Designing a nanobody against UPF0235 protein MICA_1917

The target is UPF0235 protein MICA_1917 from Micavibrio aeruginosavorus.

Target sequence: MARNNDLNGAVLHIRLSPGASSDGFRGWMTDEQGRDVLKISVTAIAENGKANEALIKLLSKTLKHPKTAIEIRSGHTDRNKVLYFDGLAADTLASRLPR

Starting nanobody, numbered sequentially along the chain: QVQLQESGGGLVQAGGSLRLSCAASGRLGSIDSNGWYRQAPGKERELVATIDNGGSTNYADSVRGRFTIARDNAKNTVYLQMNSLNPEDTAVYYCNAFVLDPSSRLYQLYWGQGTQVTVSS

Folding the sequences together gives this model.
Amino acid sequence: MARNNDLNGAVLHIRLSPGASSDGFRGWMTDEQGRDVLKISVTAIAENGKANEALIKLLSKTLKHPKTAIEIRSGHTDRNKVLYFDGLAADTLASRLPR
Amino acid sequence: QVQLQESGGGLVQAGGSLRLSCAASGRLGSIDSNGWYRQAPGKERELVATIDNGGSTNYADSVRGRFTIARDNAKNTVYLQMNSLNPEDTAVYYCNAFVLDPSSRLYQLYWGQGTQVTVSS
Repeated sequence: MARNNDLNGAVLHIRLSPGASSDGFRGWMTDEQGRDVLKISVTAIAENGKANEALIKLLSKTLKHPKTAIEIRSGHTDRNKVLYFDGLAADTLASRLPR
Repeated sequence: QVQLQESGGGLVQAGGSLRLSCAASGRLGSIDSNGWYRQAPGKERELVATIDNGGSTNYADSVRGRFTIARDNAKNTVYLQMNSLNPEDTAVYYCNAFVLDPSSRLYQLYWGQGTQVTVSS
């Protein structure tokens, strides 16, 4: 599927835990490559894209950013995901995430 | 705060070669990876080649063996060497880069404005 190439956007590395007791942000970890990864839980199960949909909805609400401008760049079927936020600057994204 | 500028496009005969450059400037953190994409008239933008900071490359099947992506970290420039060009390679070529923003510690995607490549038969 083609990307929107007219806008610069920010990237967030996350680790998703589907089927959790509540939606929420579970703090930061560091991956093997030294990158900061945000742990996120959703109640939706990992079935037919339900967890991915819940993830995008949670992030859209938290970041005040449209769902259609949030894209899973890689890891559609993996707990470790790379998300792209079209038209959202990295410092703005970082300021809106819980610490 | 980071700009990417493509250069090296132009008109070339089929069978010929071109070398595209993409120079990054501005306030640069580390570059995680670079890519080249192309968009022909009436088509969606498609991946051509990528290179990561470890030197691992990936190519679209349509260009494998003919195109080579390379990166000069000292100059913050990525290159696309295009050999054995044919008219189907005619497109606007765009580079991109994922660049660490030191203040936010997140990666920002940047795109260039594009450079036209036209291959005549």

All structures and binding effects described here are computed, not measured.

1. Problem: What do Phe98→Leu and Tyr110→Phe do in the nanobody's CDR3 loop? Solution: The predicted effect is positive. Both new side chains keep the old partners, with Leu98 against target Val11 and Phe110 against target Asn8. Nearby, binder Gln108 gains contact with target Ala89, and framework Trp111 forms a hydrogen bond to target Tyr84. The loop may simply settle better, though neither substitution can take sole credit. This mutant becomes the best design so far.

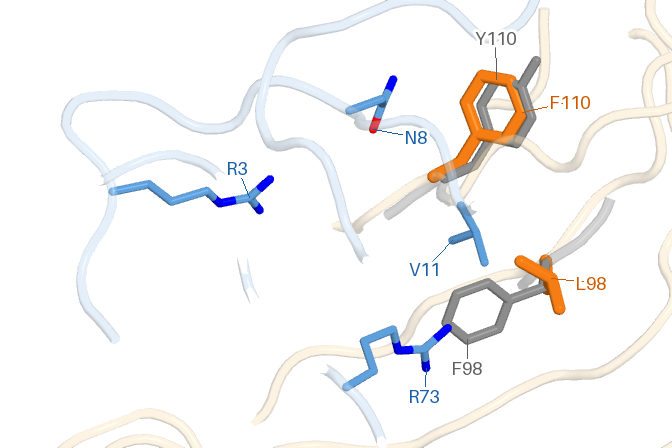
Phe98→Leu and Tyr110→Phe near target Val11 and Asn8, with old side chains in gray, new ones in orange and target residues in blue. Throughout, dashed lines are the polar contacts of just the one model drawn; the text goes by what most predictions agree on, which may be fewer bonds.

2. Problem: How does the binder respond to Tyr107→Phe and Leu109→Asp? Solution: The pair is predicted to impair binding severely, leaving no reliable pose. The original residues form backbone hydrogen bonds with target Val11 and Gly9, much like neighboring strands in a sheet. Leu109 also rests against target Val11 and Tyr84, so burying a charge there is a plausible cost, although the loss of Tyr107's hydroxyl may matter too.

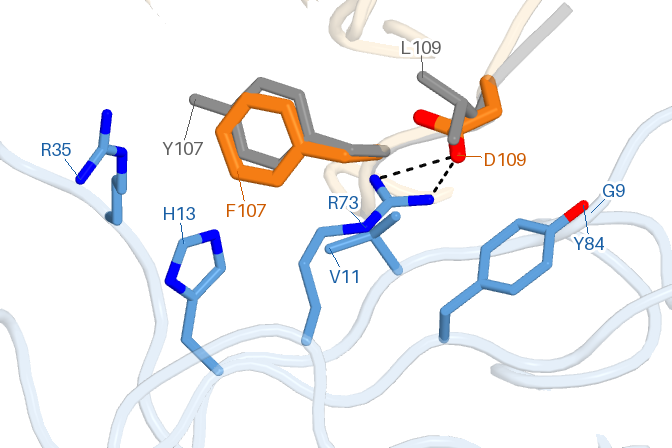
Tyr107→Phe and Leu109→Asp, with target Gly9, Val11, Arg35 and Tyr84.

3. Problem: What happens with Ser104→Tyr and Arg105→Glu? Solution: This mutant ranks far lower and cannot be placed confidently on the target. Binder Arg105 makes a salt bridge with target Asp36, and glutamate would turn that attraction into repulsion. Ser104 only grazes target Ala90, Asp91 and Ala94, but a bulky ring could crowd them.

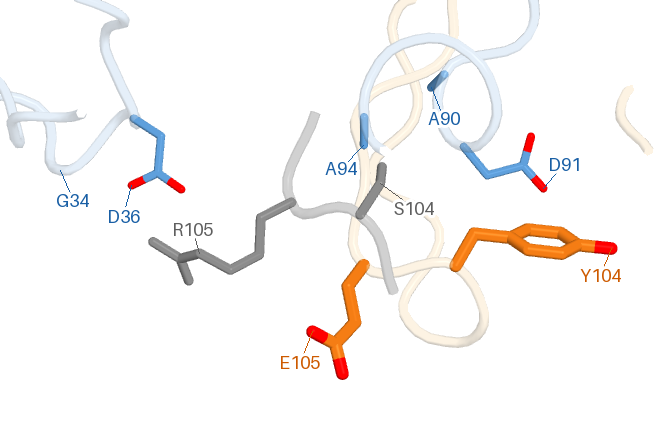
Ser104→Tyr and Arg105→Glu laid onto the earlier design's pose, with target Asp36, Ala90, Asp91 and Ala94.

4. Problem: How do Tyr107→Leu, Gln108→Trp and Phe110→Leu fare together? Solution: They are expected to reduce affinity sharply, and no convincing complex emerges. The mutant removes the rings lying against target Val11, His13, Arg35 and Asn8. It also gives up Gln108's hydrogen bonding to the backbone of target Gly9 and Ala90. Any of these losses could be responsible.

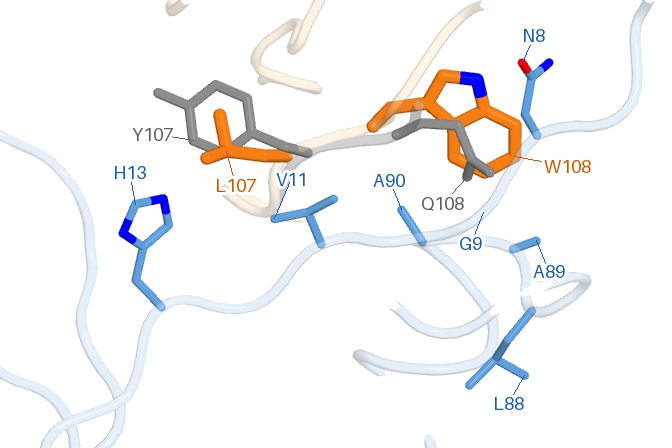
Tyr107→Leu and Gln108→Trp, with target Gly9, Val11, His13 and Ala90.

5. Problem: What follows from Arg105→Ser and Leu106→Thr? Solution: The predicted effect is strongly negative, with the binder's placement left uncertain. Leu106 normally fills a hydrophobic patch formed by target Trp28, Leu93 and Ala94. The smaller, more polar threonine probably covers it poorly, while serine cannot replace the salt bridge to target Asp36.

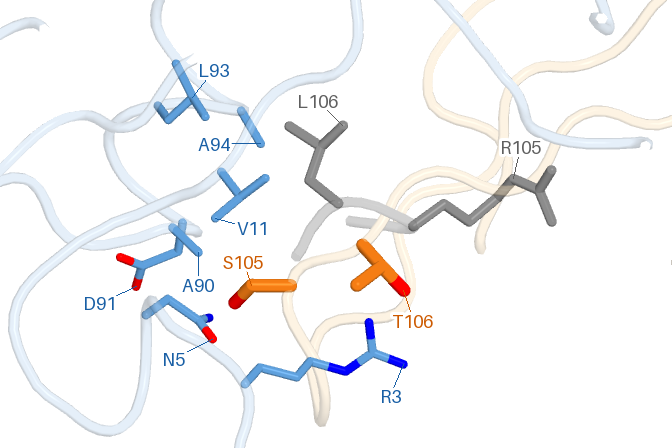
Arg105→Ser and Leu106→Thr, with target Ala90, Leu93 and Ala94.

6. Problem: What if Ser104→Tyr is paired with Gln108→Trp? Solution: The combination is predicted to destabilize the complex greatly, and again no pose is trustworthy. Both original residues lie by target Ala90, where two large rings may be hard to accommodate. Each substitution has so far appeared only alongside others, so their separate costs are unknown.

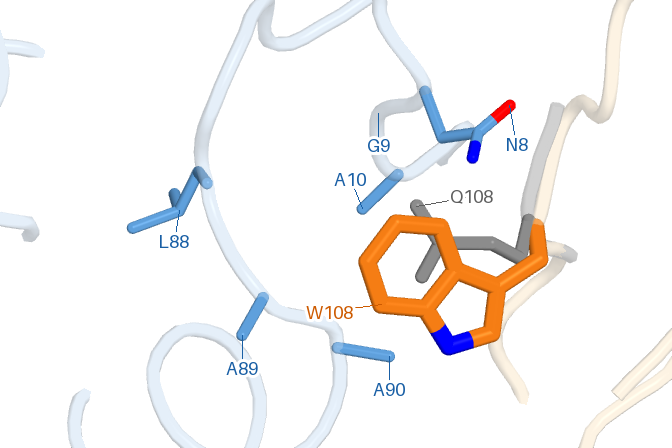
Gln108→Trp, with target Gly9, Ala89 and Ala90.

7. Problem: Where do Gln108→Leu and Phe110→Thr leave the design? Solution: It ranks much lower and has no dependable binding mode. Leucine is close to glutamine in size but cannot hydrogen-bond to the target backbone at Gly9 and Ala90. Threonine offers target Asn8 far less surface than a ring does. Both changes could loosen this end of the loop.

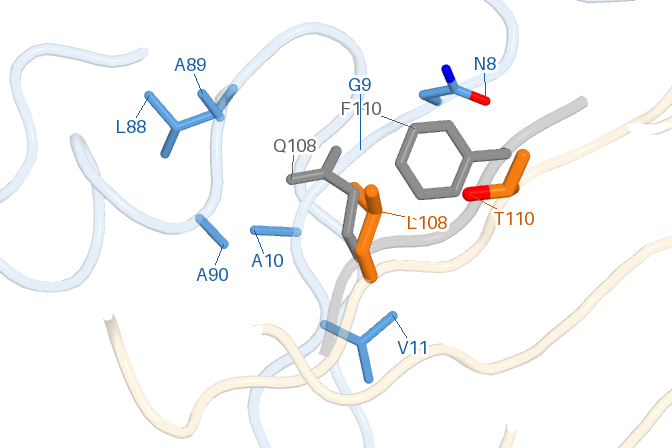
Gln108→Leu and Phe110→Thr, with target Asn8, Gly9 and Ala90.

8. Problem: What comes of Arg105→Gln and Leu106→Phe? Solution: Affinity is expected to fall steeply, and the model finds no credible pose. Glutamine remains polar but lacks the charge that pairs with target Asp36. Phenylalanine remains hydrophobic, yet its flat ring may fit the patch around target Trp28 and Leu93 less well than leucine.

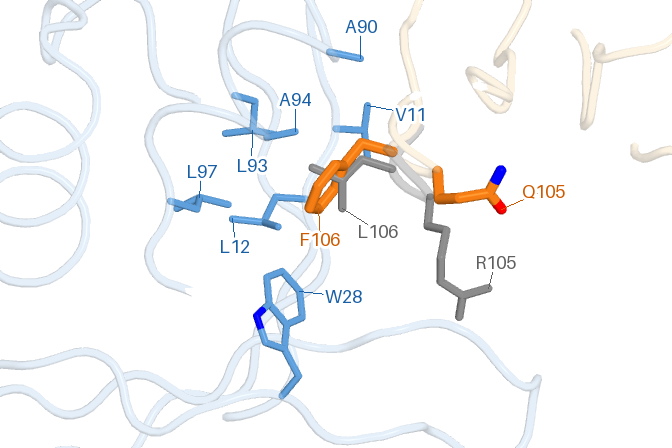
Arg105→Gln and Leu106→Phe, with target Trp28, Leu93 and Ala94.

9. Problem: What is the result of Asp101→Asn, Leu106→Pro and Leu109→Met? Solution: The trio is predicted to impair binding, and the nanobody docks differently. Asn101 loses a faint contact with target Ala90 and Asp91, and Pro106 leaves the hydrophobic patch. Met109 still meets target Tyr84, but the Val11 contact and the backbone bond to Gly9 are gone. Proline's rigid backbone may distort the loop.

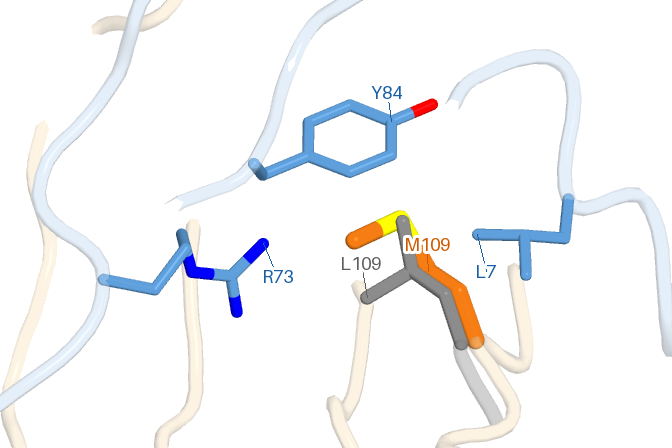
Leu109→Met, with the old binder laid onto the new pose near target Leu7, Arg73 and Tyr84.

10. Problem: How do Leu98→Tyr and Leu109→Tyr affect the complex? Solution: They are predicted to stabilize it. Tyr98 keeps the contact with target Val11, while Tyr109 retains the backbone bond to Gly9 and the packing against Val11 and Tyr84. The pose shifts: binder Gln108 reaches target Ala10, Tyr107 moves off target Val11's side chain and His13, and framework Tyr37 loses a hydrogen bond to target Arg73. The rings may cover the surface better, but the contacts alone do not explain the gain. Both tyrosines join the best design so far.

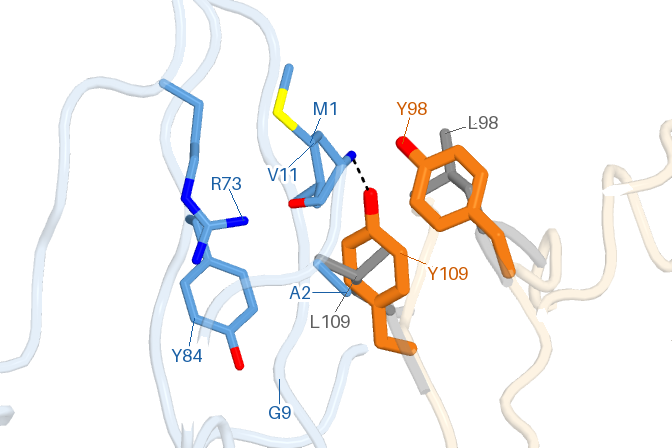
Leu98→Tyr and Leu109→Tyr, with target Gly9, Val11 and Tyr84.

11. Problem: What do Tyr98→Asp and Arg105→Tyr bring? Solution: This mutant ranks far below the best design so far, with no clear position on the target. Aspartate would put a charge beside hydrophobic target Val11, where phenylalanine, leucine and tyrosine have all fitted. Tyr105, meanwhile, cannot form the salt bridge with target Asp36.

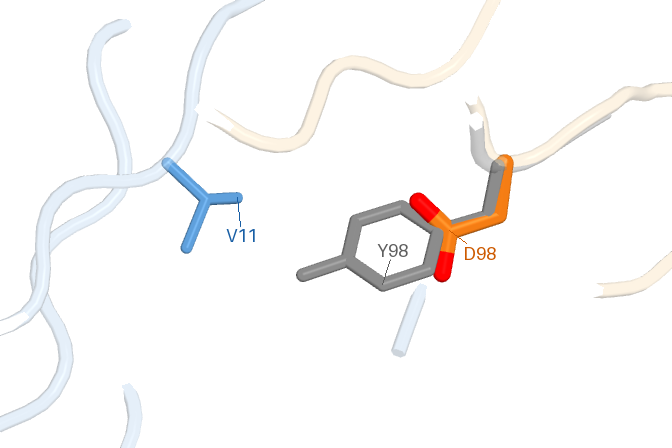
Tyr98→Asp laid onto the earlier design's pose, beside target Val11.

12. Problem: How does a mutant with Asn96→Ser, Leu106→Ile and Tyr109→Val compare? Solution: The predicted effect is negative. Ser96 drops a marginal contact with target Ala2, but Ile106 still sits against target Leu93 and Ala94 and adds Ala90. Val109 keeps its backbone bond and packing partners, and even adds some. However, the pose shifts and binder Gln108 stops packing against target Gly9, Ala10 and Ala89, which may outweigh the new contacts.

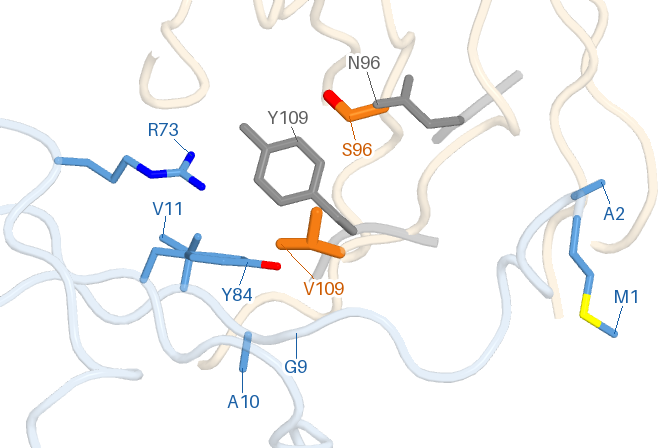
Asn96→Ser and Tyr109→Val, with target Ala2, Gly9, Val11 and Tyr84.

13. Problem: What changes with Leu106→Phe and Gln108→Lys? Solution: Binding is predicted to suffer badly. In a shifted pose, Phe106 keeps target Leu93 but trades Ala94 for Ala10. Lys108 loses the hydrogen bond to target Ala90 and only brushes Leu7 and Gly9. Binder Tyr109 also loses its backbone bond and its packing, suggesting that the strand pairing is coming apart. A new salt bridge from binder Asp32 to target Arg35 does not compensate.

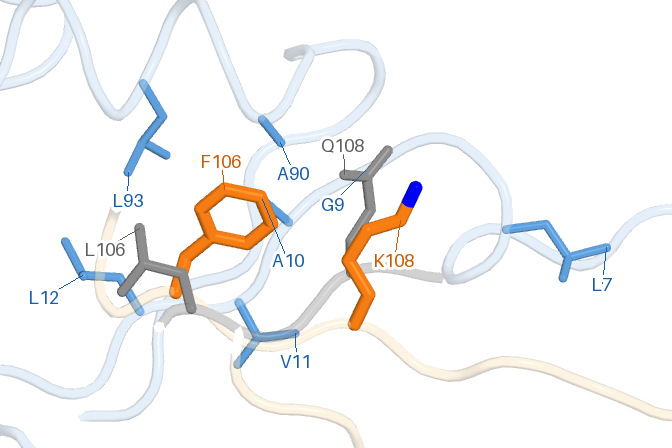
Leu106→Phe and Gln108→Lys, with target Leu7, Gly9, Ala10 and Leu93.

14. Problem: What is the effect of Tyr107→Arg and Phe110→Val? Solution: They are expected to reduce affinity. Arg107 preserves the backbone bond to target Val11 but no longer lies against Arg35, whose like charge may repel it. Val110 hardly reaches target Asn8, and binder Gln108 loses packing against target Gly9 and Ala89. Backbone pairing alone seems not to replace the two rings.

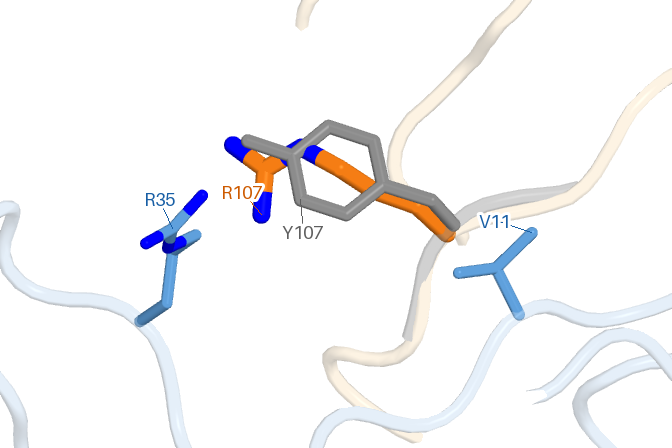
Tyr107→Arg, with target Val11 and Arg35.

15. Problem: What happens when Arg105→His accompanies Gln108→Trp? Solution: Predicted binding is essentially unchanged. His105 replaces the salt bridge with a hydrogen bond to target Asp36 and also touches Trp28. Trp108 lies against target Gly9, Ala10 and Ala90 without glutamine's hydrogen bond, so tryptophan can fit in this setting. Elsewhere, gains such as binder Asp32 pairing with target Arg35 appear to balance losses at binder Tyr109 and Phe110. The best design so far stays as it is.

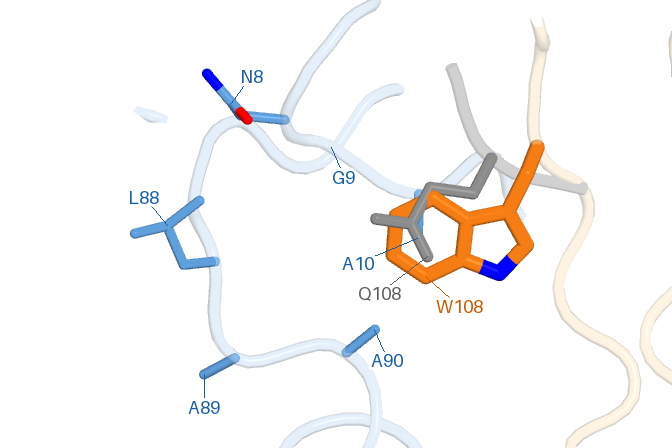
Gln108→Trp, with target Gly9, Ala10 and Ala90.

16. Problem: How do Asp101→Arg, Ser103→Arg and Phe110→Tyr fare? Solution: Together they are expected to enhance affinity. Arg101 rests against target Ala90, which aspartate only skimmed, and Arg103 comes just within reach of target Asp91. Tyr110 keeps the Asn8 contact. The unchanged binder Ser104 now packs against Asp91 and hydrogen-bonds to it through both backbone and side chain. Added positive charge may draw the loop toward this acidic residue, though neither arginine shows a salt bridge and no substitution is tested alone. All three are kept.

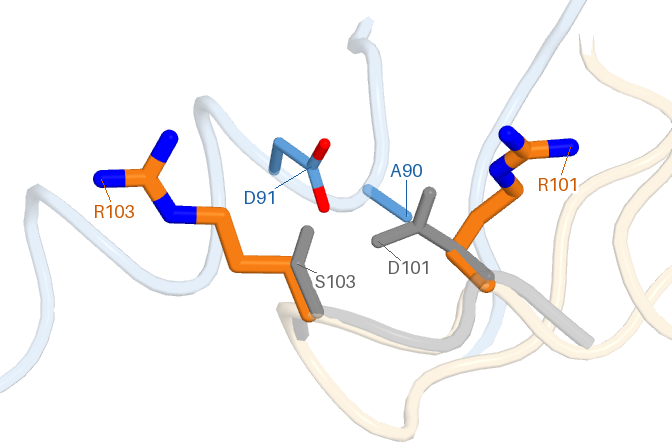
Asp101→Arg and Ser103→Arg, with target Ala90 and Asp91.

This last mutant is the best overall and ranks far above the start, with a confidently predicted interface. Its net substitutions are Phe98→Tyr, Asp101→Arg, Ser103→Arg and Leu109→Tyr.

Final sequence: QVQLQESGGGLVQAGGSLRLSCAASGRLGSIDSNGWYRQAPGKERELVATIDNGGSTNYADSVRGRFTIARDNAKNTVYLQMNSLNPEDTAVYYCNAYVLRPRSRLYQYYWGQGTQVTVSS

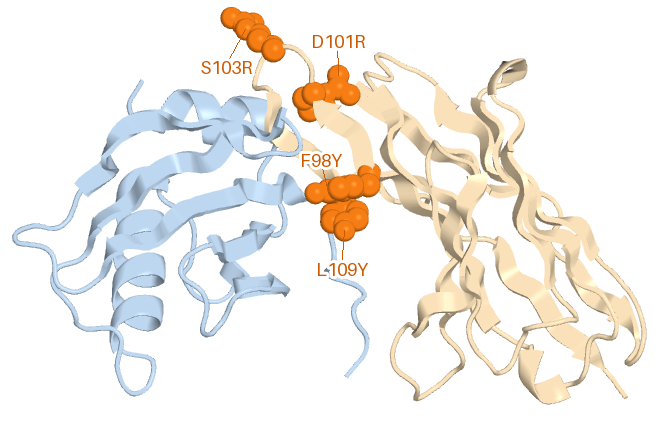
The final complex, with the target in pale blue, the binder in pale orange and side chains that differ from the start as orange spheres.

The predictions favor a CDR3 that pairs like a strand with the target, binder positions 107 and 109 bonding to the backbone of target Val11 and Gly9. Tyrosine suits both, lying against target Arg35 from 107 and against Val11 and Tyr84 from 109. Between them, Gln108 supplies close packing and a hydrogen bond to the backbone of target Ala90. Binder position 98 favors a sizeable uncharged side chain over target Val11, and 110 an aromatic ring beside target Asn8, where framework Trp111 adds a backbone bond.

Toward the loop tip, the models prefer binder Leu106 in the hydrophobic patch of target Trp28, Leu93 and Ala94, and Arg105 paired with target Asp36, with histidine a possible alternative. They also favor a small, polar Ser104 at target Asp91, with arginines nearby at 101 and 103.

Because every mutant combines substitutions, the warnings are inferences. The predictions argue against acidic residues at binder positions 98, 105 and 109, positive charges at 107 and 108, a bulky ring at 104, replacing Leu106, and removing the ring at 110.